# Antibody Fv design against a DUF1707 SHOCT-like domain-containing protein from Brevibacterium

Target sequence: MNHSDDPVVRIRIGHAECEAVIDTLRDAAADGRLTLDELDERIGCAAEARVFGDVDALVADLPVRRPSDQLRPLSAPH

Starting heavy (HC) and light (LC) chains, each numbered sequentially: VH: EVQLQQSGPELVKPGASVKISCKASGYDFTKRYINWVKQSHGKSLEWIGNIDPEDGDTSYNQKFKGKATLTVDKSSTTAYMELRSLTSEDSAVYYCTRSGKYPRRFNYWGQGTTLTVSS VL: DIVMTQSHKFMSTSVGDRVSITCKASQDVSIKLAWYQQKPGQSPKLLIYSAKYRKTGVPDRFTGSGSGTDFTFTISSVQAEDLAVYYCQQSDSTPFTFGGGTKLEIK

Here is the predicted structure of the unmutated complex.
């Protein structure tokens, strides 16, 4: 259910979501999943992100839950 | 380690052309833009333009259209800037510098190429 | 073109002092502002991007703040090796433009 027309990805992020993504990216670099060059590039993208879709893309190749998934209930209504 | 290695200093006469090279290493050359920046003595830094090494697409500062031409050779991971119809006002240090495609910040710089245009 | 203005061309300070360098954009650039250090005889080096984020490896004494049109770069405790010219640069729109630079002199 993770298509470009999913309304959750258009919900705006705040400072808390931005900093959480940056922490996730730093952890990935510490684990050797990102080079320092890749880390700096992705932090710059996160700093300028406006919606969950922007930050979901920054962790798409990492073994972490997407930021937008925090907005979805575990048992979605019909 | 990301490195940008530029060709050596140039001393040329007015009216000539020059081609400055920038050899990139330590990253996927096609994934980042190469930008060019002019630094004149006693003046600030001026962005000349950039090039996407993937497809050769360029963007120029209007001040440098007709003066500068940017190209790349993917097989040698080298970017080039040609400056034509040189005058003394073109005397400067020229840098190649790398940016991401978004956002645009210049995170690695070549060592600079000094161009002197003298009669 | 967006004009970037650094009001002080020169600043003199002593080791251990706190110094702040300002940069003003002629129009709103959001947080799309970077700070560069250029030591004598060297290429510029990126220190701060997106107004406040340090590039990996940059000491934490270097900080940035601001948004919109007014930006500040601060060195919390100046070291002798901080002798350099400091430039701001906006990346909101082309042509990307730089401030005139502020030369920091260390006594």
């Amino acid at each position: 259910m993770n298509h470009s027309d999913d309304p959750v990805v258009r919900i705006r992020i705040g400072h808390a979501e931005c900093e959480a993504v940056i922490d996730t990216l730093r952890d990935a670099a510490a684990d050797g999943r990102l080079t320092l060059d890749e880390l700096d590039e992705r932090i710059g993208c996160a700093a300028e992100a406006r919606v969950f879709g922007d930050v979901d893309a920054l962790v798409a190749d990492l073994p972490v839950r997407r930021p937008s998934d925090q907005l979805r209930p575990l048992s979605a209504p019909h | 380690e990301v490195q940008l290695q530029q060709s050596g200093p140039e001393l040329v006469k007015p009216g000539a052309s020059v081609k400055i090279s920038c050899k990139a290493s330590g990253y996927d050359f096609t994934k980042r833009y190469i930008n060019w920046v002019k630094q004149s003595h006693g003046k600030s830094l001026e962005w000349i333009g950039n090039i996407d090494p993937e497809d050769g697409d360029t963007s120029y500062n209007q001040k440098f259209k007709g003066k500068a031409t940017l190209t790349v050779d993917k097989s040698s991971t080298t970017a080039y800037m040609e400056l034509r119809s040189l005058t003394s006002e073109d005397s400067a240090v020229y840098y190649c510098t790398r940016s991401g495609k978004y956002p645009r910040r210049f995170n690695y710089w070549g060592q600079g190429t000094t161009l002197t245009v003298s009669s | 073109d967006i004009v970037m203005t650094q009001s002080h061309k020169f600043m003199s300070t002593s080791v251990g002092d706190r110094v702040s360098i300002t940069c003003k954009a002629s129009q709103d650039v959001s947080i799309k502002l970077a700070w560069y250090q250029q030591k004598p005889g060297q290429s510029p080096k990126l220190l701060i991007y997106s107004a406040k984020y340090r590039k990996t490896g940059v000491p934490d004494r270097f900080t940035g703040s601001g948004s919109g049109t007014d930006f500040t770069f601060t060195i919390s405790s100046v070291q002798a090796e901080d002798l350099a010219v400091y430039y701001c640069q906006q990346s909101d729109s082309t042509p990307f433009t730089f401030g005139g630079g502020t030369k920091l002199e260390i006594k």

All structures and effects described here were computed, and none was confirmed by experiment.

## The HC loops and neighboring LC residues

Round 1 combined HC R98E+Y102H. HC R98 formed a salt bridge with target D37, and HC Y102 grazed target E41 and C45. After these changes, the binder was predicted to hold the target more loosely than the starting baseline did. No reliable pose emerged, possibly because the new glutamate repelled D37.

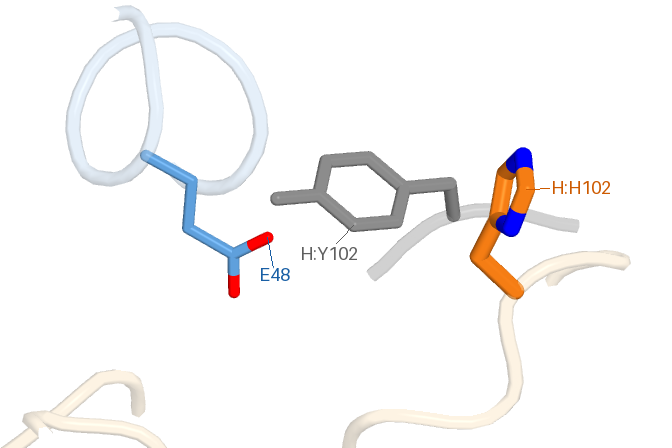
HC Y102H near target E48, with the old side chain gray, the new one orange and target residues blue. These views use one predicted model apiece and draw its polar contacts as dashes; the text goes by what most predictions agree on, which may be fewer bonds.

Round 2 tested HC P103S+R105N. The proline packed against target G44, C45 and E48, while the arginine bridged to E41 and hydrogen-bonded to the D40 backbone. The variant was expected to bind about as strongly, and the baseline stayed. The serine only brushed C45 and E48 and the asparagine made no consistent contact, losses that did not explain the level result.

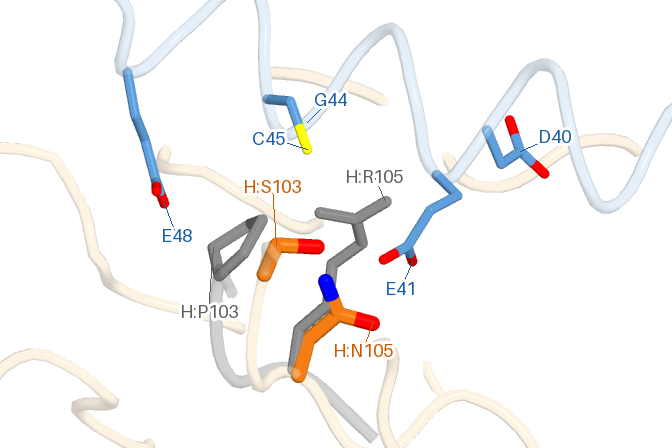
HC P103S+R105N with target D40, E41, G44, C45 and E48.

Round 3 joined HC N107G with LC I31L+S50K. HC N107 lightly touched target D37 and E41, LC I31 packed against A47 and E48, and LC S50 hydrogen-bonded to E48. With these changes in place, predicted binding fell sharply. The pose was uncertain; lysine, despite its complementary charge, may have been too long for the site.

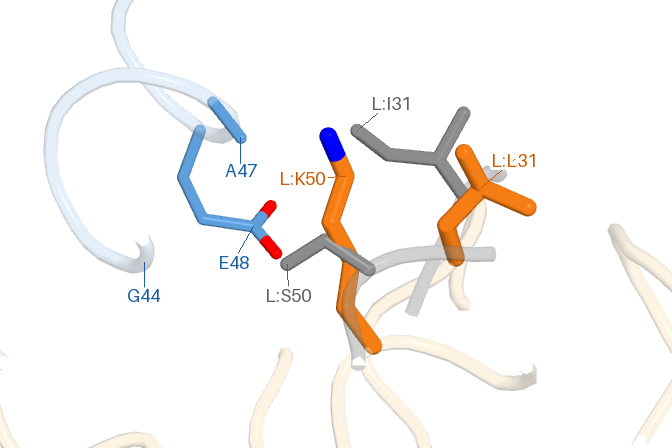
LC S50K+I31L with target G44, A47 and E48.

Round 4 introduced HC R32Y+P103S+Y108R. HC R32 bridged to target D37, which HC Y108 only grazed, and HC P103 rested on G44, C45 and E48. Of the two designs, the better predicted binder was the variant, which became the baseline. HC R108 now paired with D37, HC S103 hydrogen-bonded to E41, and HC Y32 brushed E38. LC Y49 gained a hydrogen bond and packing with D40, and LC S50 packed against E48. These added contacts plausibly helped, but no single change could be credited.

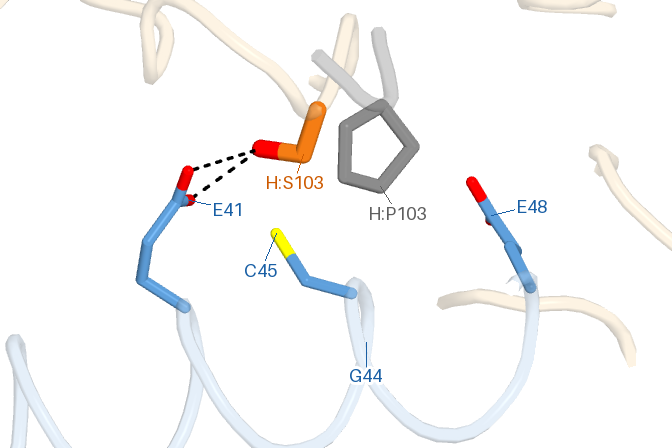
HC P103S with target E41, G44, C45 and E48.

Round 5 applied HC G100D to a glycine that just reached target E41. According to the prediction, this made the binder worse at holding the target. The aspartate packed against E41, and HC Y32 gained a hydrogen bond there, but HC S103 and R105 lost their hydrogen bond and salt bridge to it. Crowding one carboxylate against another probably disturbed this network.

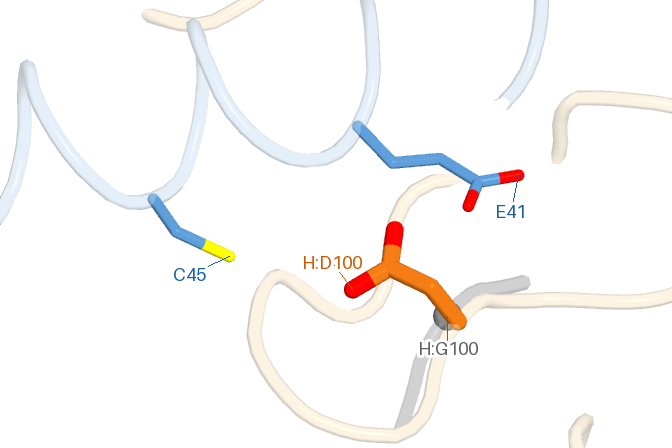
HC G100D with target E41 and C45.

## Both chains along target D37 to E48

Round 6 combined HC S103D with LC Y49H+S50P. The serines hydrogen-bonded to target E41 and E48, respectively. Framework residue LC Y49 hydrogen-bonded to the D40 side chain and backbone and packed against D40, I43 and G44. Afterward, the modelled binder held on far more loosely than the baseline. No dependable pose was found, perhaps because three hydrogen-bonding hydroxyls were removed and an acid added beside E41.

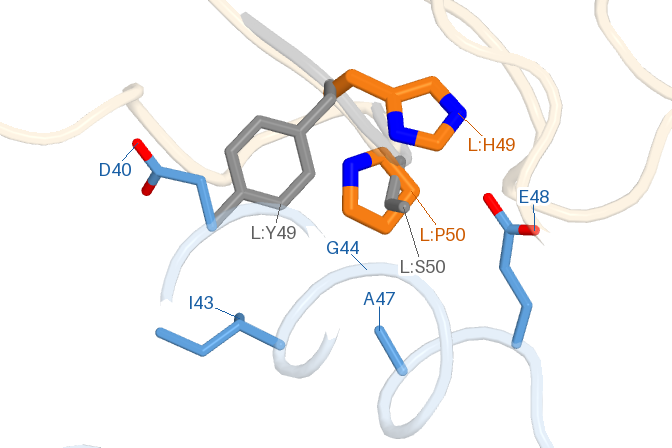
LC S50P+Y49H, laid onto the earlier pose, with target D40, I43, G44, A47 and E48.

Round 7 tested HC Y32K+R105H+R108Y. HC Y32 grazed target E38, HC R105 bridged to E41 and E48 and packed on G44, and HC R108 bridged to D37. The variant was predicted to bind less strongly. The lysine paired with E41, but the histidine made no stable contact, the tyrosine only skimmed D37, and the HC S103 hydrogen bond moved from E41 to E48. One new salt bridge apparently could not replace three.

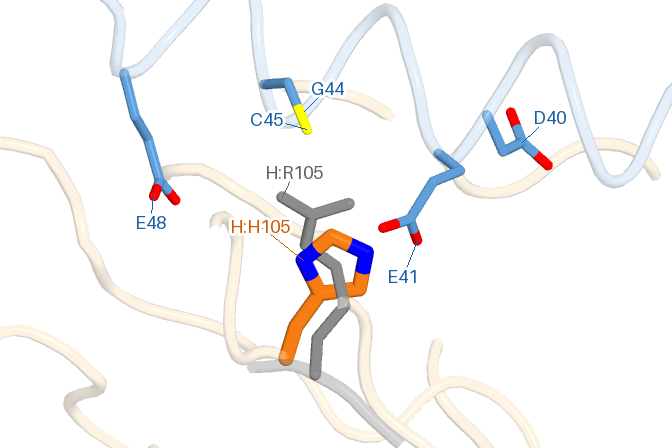
HC R105H with target D40, E41, G44, C45 and E48.

Round 8 paired HC R104N with LC K55R. HC R104 had no lasting target contact, and LC K55 lightly touched target D37 and D40. With both in place, predicted binding rose, and the variant became the baseline. HC N104 remained out of contact, while LC R55 formed a salt bridge with D37. Arginine's longer reach offered a likely explanation, although neither change was tested alone.

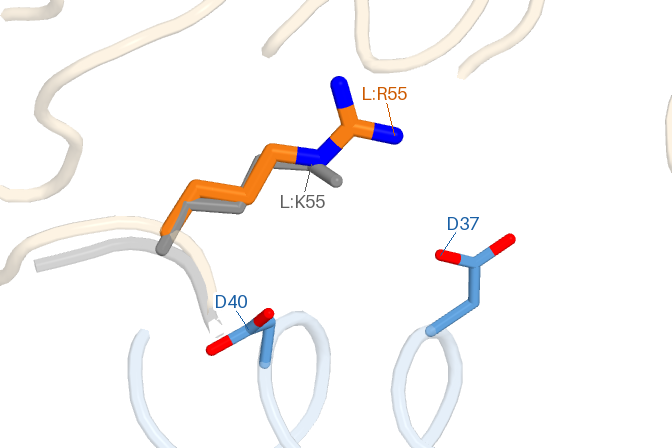
LC K55R with target D37 and D40.

## The LC contact surface and adjacent CDR-H3

Round 9 joined HC G100P with LC I31F+Y49N. HC G100 grazed target E41, LC I31 lay against A47 and E48, and LC Y49 engaged D40, I43 and G44. Of the two designs, the baseline was by far the better predicted binder. The variant could not be placed reliably; a stiffened loop, a bulky phenylalanine or the lost tyrosine could each have contributed.

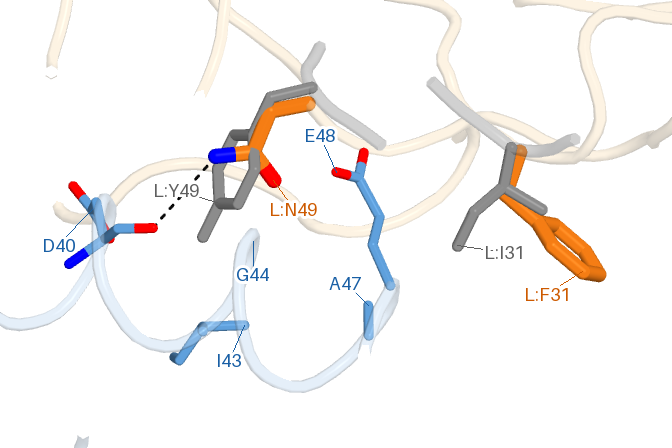
LC Y49N+I31F with target D40, I43, G44, A47 and E48.

Round 10 tested LC Y49N+T56L. Both original residues hydrogen-bonded to target D40, and the threonine also packed against L36. The prediction made this binder much worse at holding the target. Its pose was unresolved. Leucine lacks a hydroxyl and asparagine is much shorter than tyrosine, so the hold on D40 probably suffered from both sides.

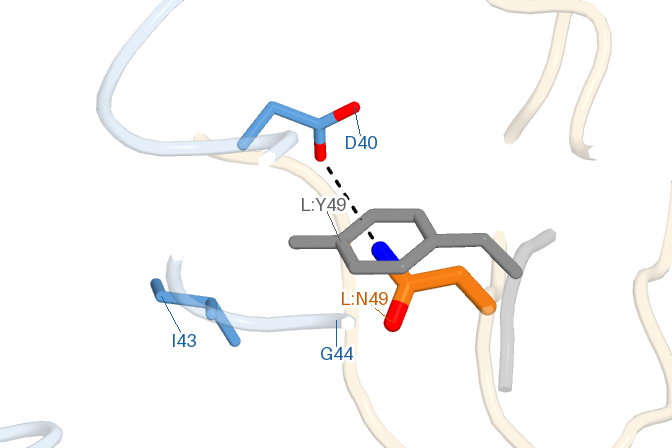
LC Y49N with target D40, I43 and G44.

Round 11 combined HC R105H with LC I31N. The arginine bridged to target E41 and E48, hydrogen-bonded to the E41 backbone and packed on G44; the isoleucine covered A47 and E48. After these changes, the predicted hold was far looser than the baseline's. No convincing pose resulted, possibly reflecting the loss of both positive charge and nonpolar packing.

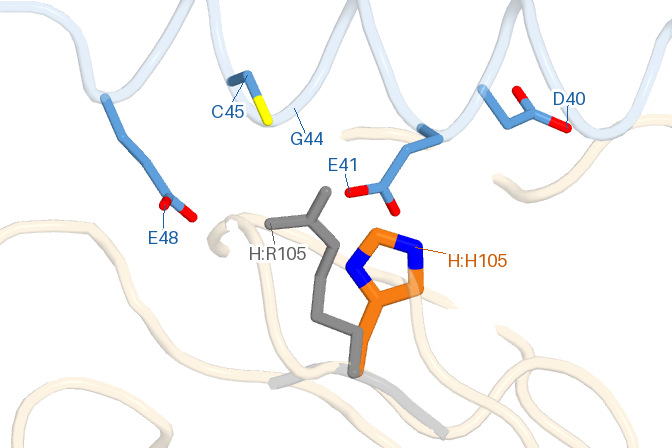
HC R105H, laid onto the earlier pose, with target D40, E41, G44, C45 and E48.

Round 12 introduced HC R105H+N107D, replacing the arginine that spanned target E41 and E48 and an asparagine that brushed E41. This binder was expected to bind much less strongly. The pose shifted, the histidine only grazed D40, and the aspartate sat near D37. HC S103 and LC S50 lost their hydrogen bonds to E41 and E48. Like-charge repulsion probably compounded the lost salt bridges.

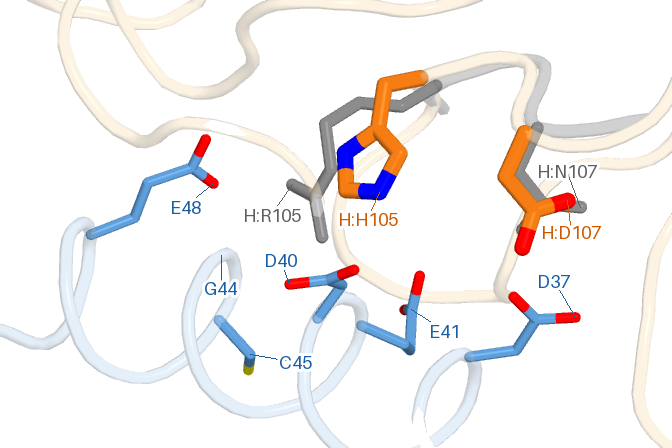
HC R105H+N107D with target D37, D40, E41 and E48.

Round 13 tested LC S50A+Y53R. The serine hydrogen-bonded to target E48 and the G44 backbone, and the tyrosine packed against I22, I43 and A47. With these changes, computed binding fell steeply. The alanine only brushed A47 and E48, while the arginine bridged to E19 but approached positively charged target R26. That bridge apparently did not offset the repulsion, lost hydrogen bonds and lost hydrophobic packing.

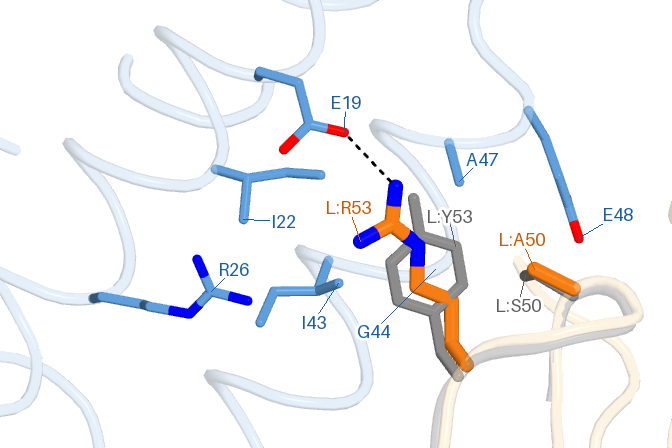
LC Y53R+S50A with target E19, I22, R26, I43, A47 and E48.

## CDR-H3 beside target E41 and C45

Round 14 applied HC G100D to the current baseline, where the glycine still grazed target E41. Of the two, the better predicted binder was the baseline. The aspartate and HC Y32 again engaged E41 at the expense of HC S103 and R105, and LC S50 lost its hydrogen bond to E48. The added acid again appeared to displace more useful partners.

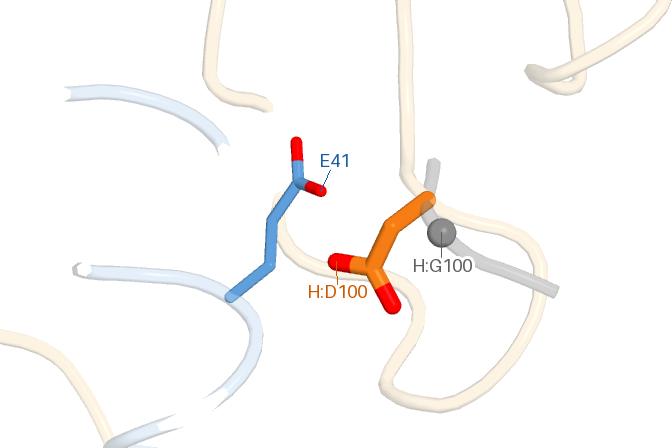
HC G100D with target E41.

Round 15 combined HC Y102F+S103L. The tyrosine skimmed target E41 and C45, and the serine hydrogen-bonded to E41. According to the prediction, the pair made the binder worse at holding the target. The phenylalanine kept the light contacts, and the leucine packed against G44 and C45. HC R105 lost its G44 packing and E48 bridge, and its backbone partner switched from E41 to D40, suggesting that leucine crowded it aside.

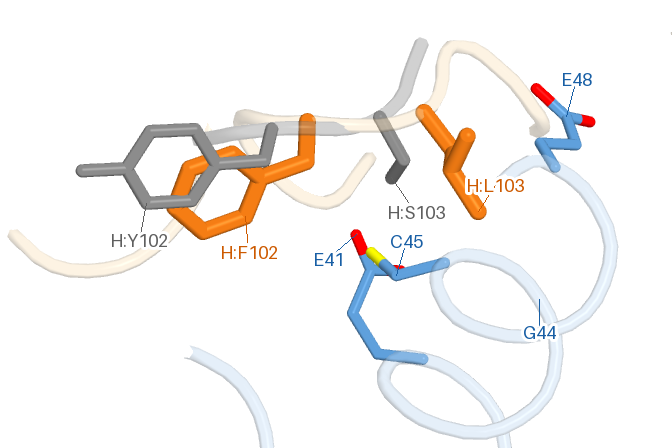
HC S103L+Y102F with target E41, G44, C45 and E48.

Round 16 tested HC Y102G, removing a ring that only brushed target E41 and C45. Afterward, the binder was predicted to hold on more tightly than the baseline, and replaced it. The glycine made the same marginal contacts, which left the gain unexplained; greater loop flexibility was one possibility.

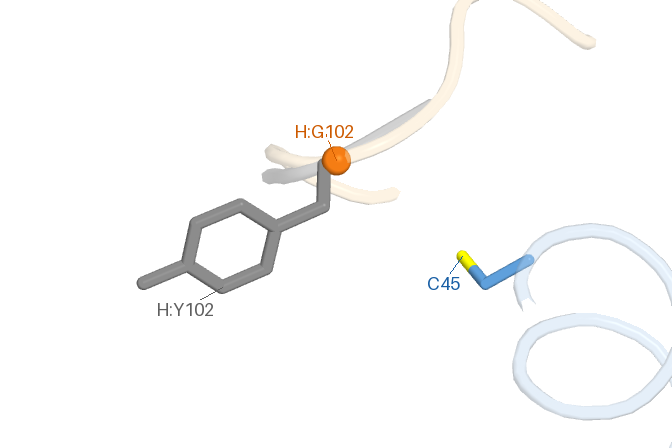
HC Y102G with target C45.

Round 17 applied HC G100D to this baseline, again at a glycine just touching target E41. The variant was predicted to bind much less strongly. The aspartate and HC Y32 contacted E41, while HC S103 lost its hydrogen bond and HC R105 lost both salt bridges. As before, the acid seemed to disrupt the loop's pairing with the target.

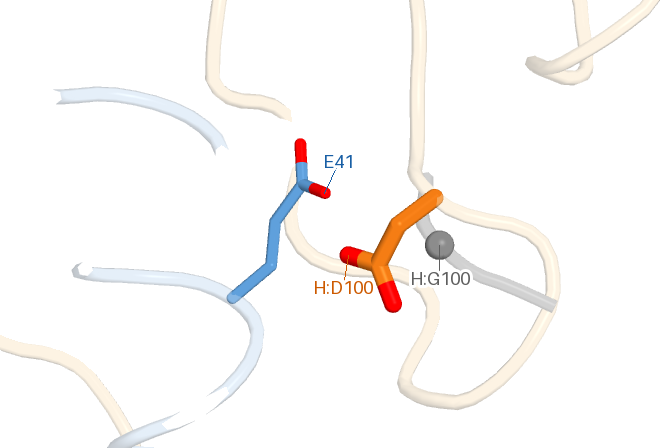
HC G100D beside target E41.

## What the predictions favored

The best design came from round 16 and carried HC R32Y+Y102G+P103S+R104N+Y108R and LC K55R. It was predicted to bind far better than the start, with moderate confidence in its interface.

Final sequences: VH: EVQLQQSGPELVKPGASVKISCKASGYDFTKYYINWVKQSHGKSLEWIGNIDPEDGDTSYNQKFKGKATLTVDKSSTTAYMELRSLTSEDSAVYYCTRSGKGSNRFNRWGQGTTLTVSS VL: DIVMTQSHKFMSTSVGDRVSITCKASQDVSIKLAWYQQKPGQSPKLLIYSAKYRRTGVPDRFTGSGSGTDFTFTISSVQAEDLAVYYCQQSDSTPFTFGGGTKLEIK

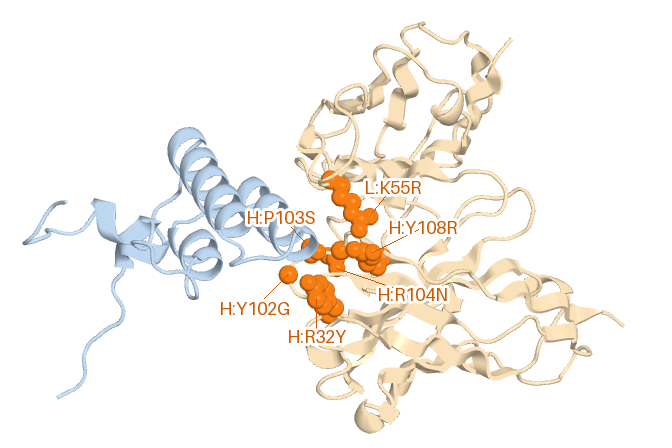
The final complex, with the target pale blue, the binder pale orange and side chains differing from the start as orange spheres.

The predictions favored arginines facing the target's acidic helical surface: HC R98, HC R108 and LC R55 at D37, and HC R105 across E41 and E48. Hydroxyl side chains supplied hydrogen bonds, from LC Y49 and T56 to D40, HC S103 to E41, and LC S50 to E48. Aromatic LC Y53 covered target I22, I43 and A47, while LC I31 and K32 packed against E48. Glycine was preferred at HC 100 and 102.

The predictions disfavored acids near target D37 or E41, most clearly HC G100D. Designs with histidine at HC 105, larger residues at HC 103, or replacements at LC 31, 49, 50, 53 or 56 also fared worse, although those changes were only tested in combination. Added positive charge was not sufficient when it came with the loss of established packing or hydrogen bonds.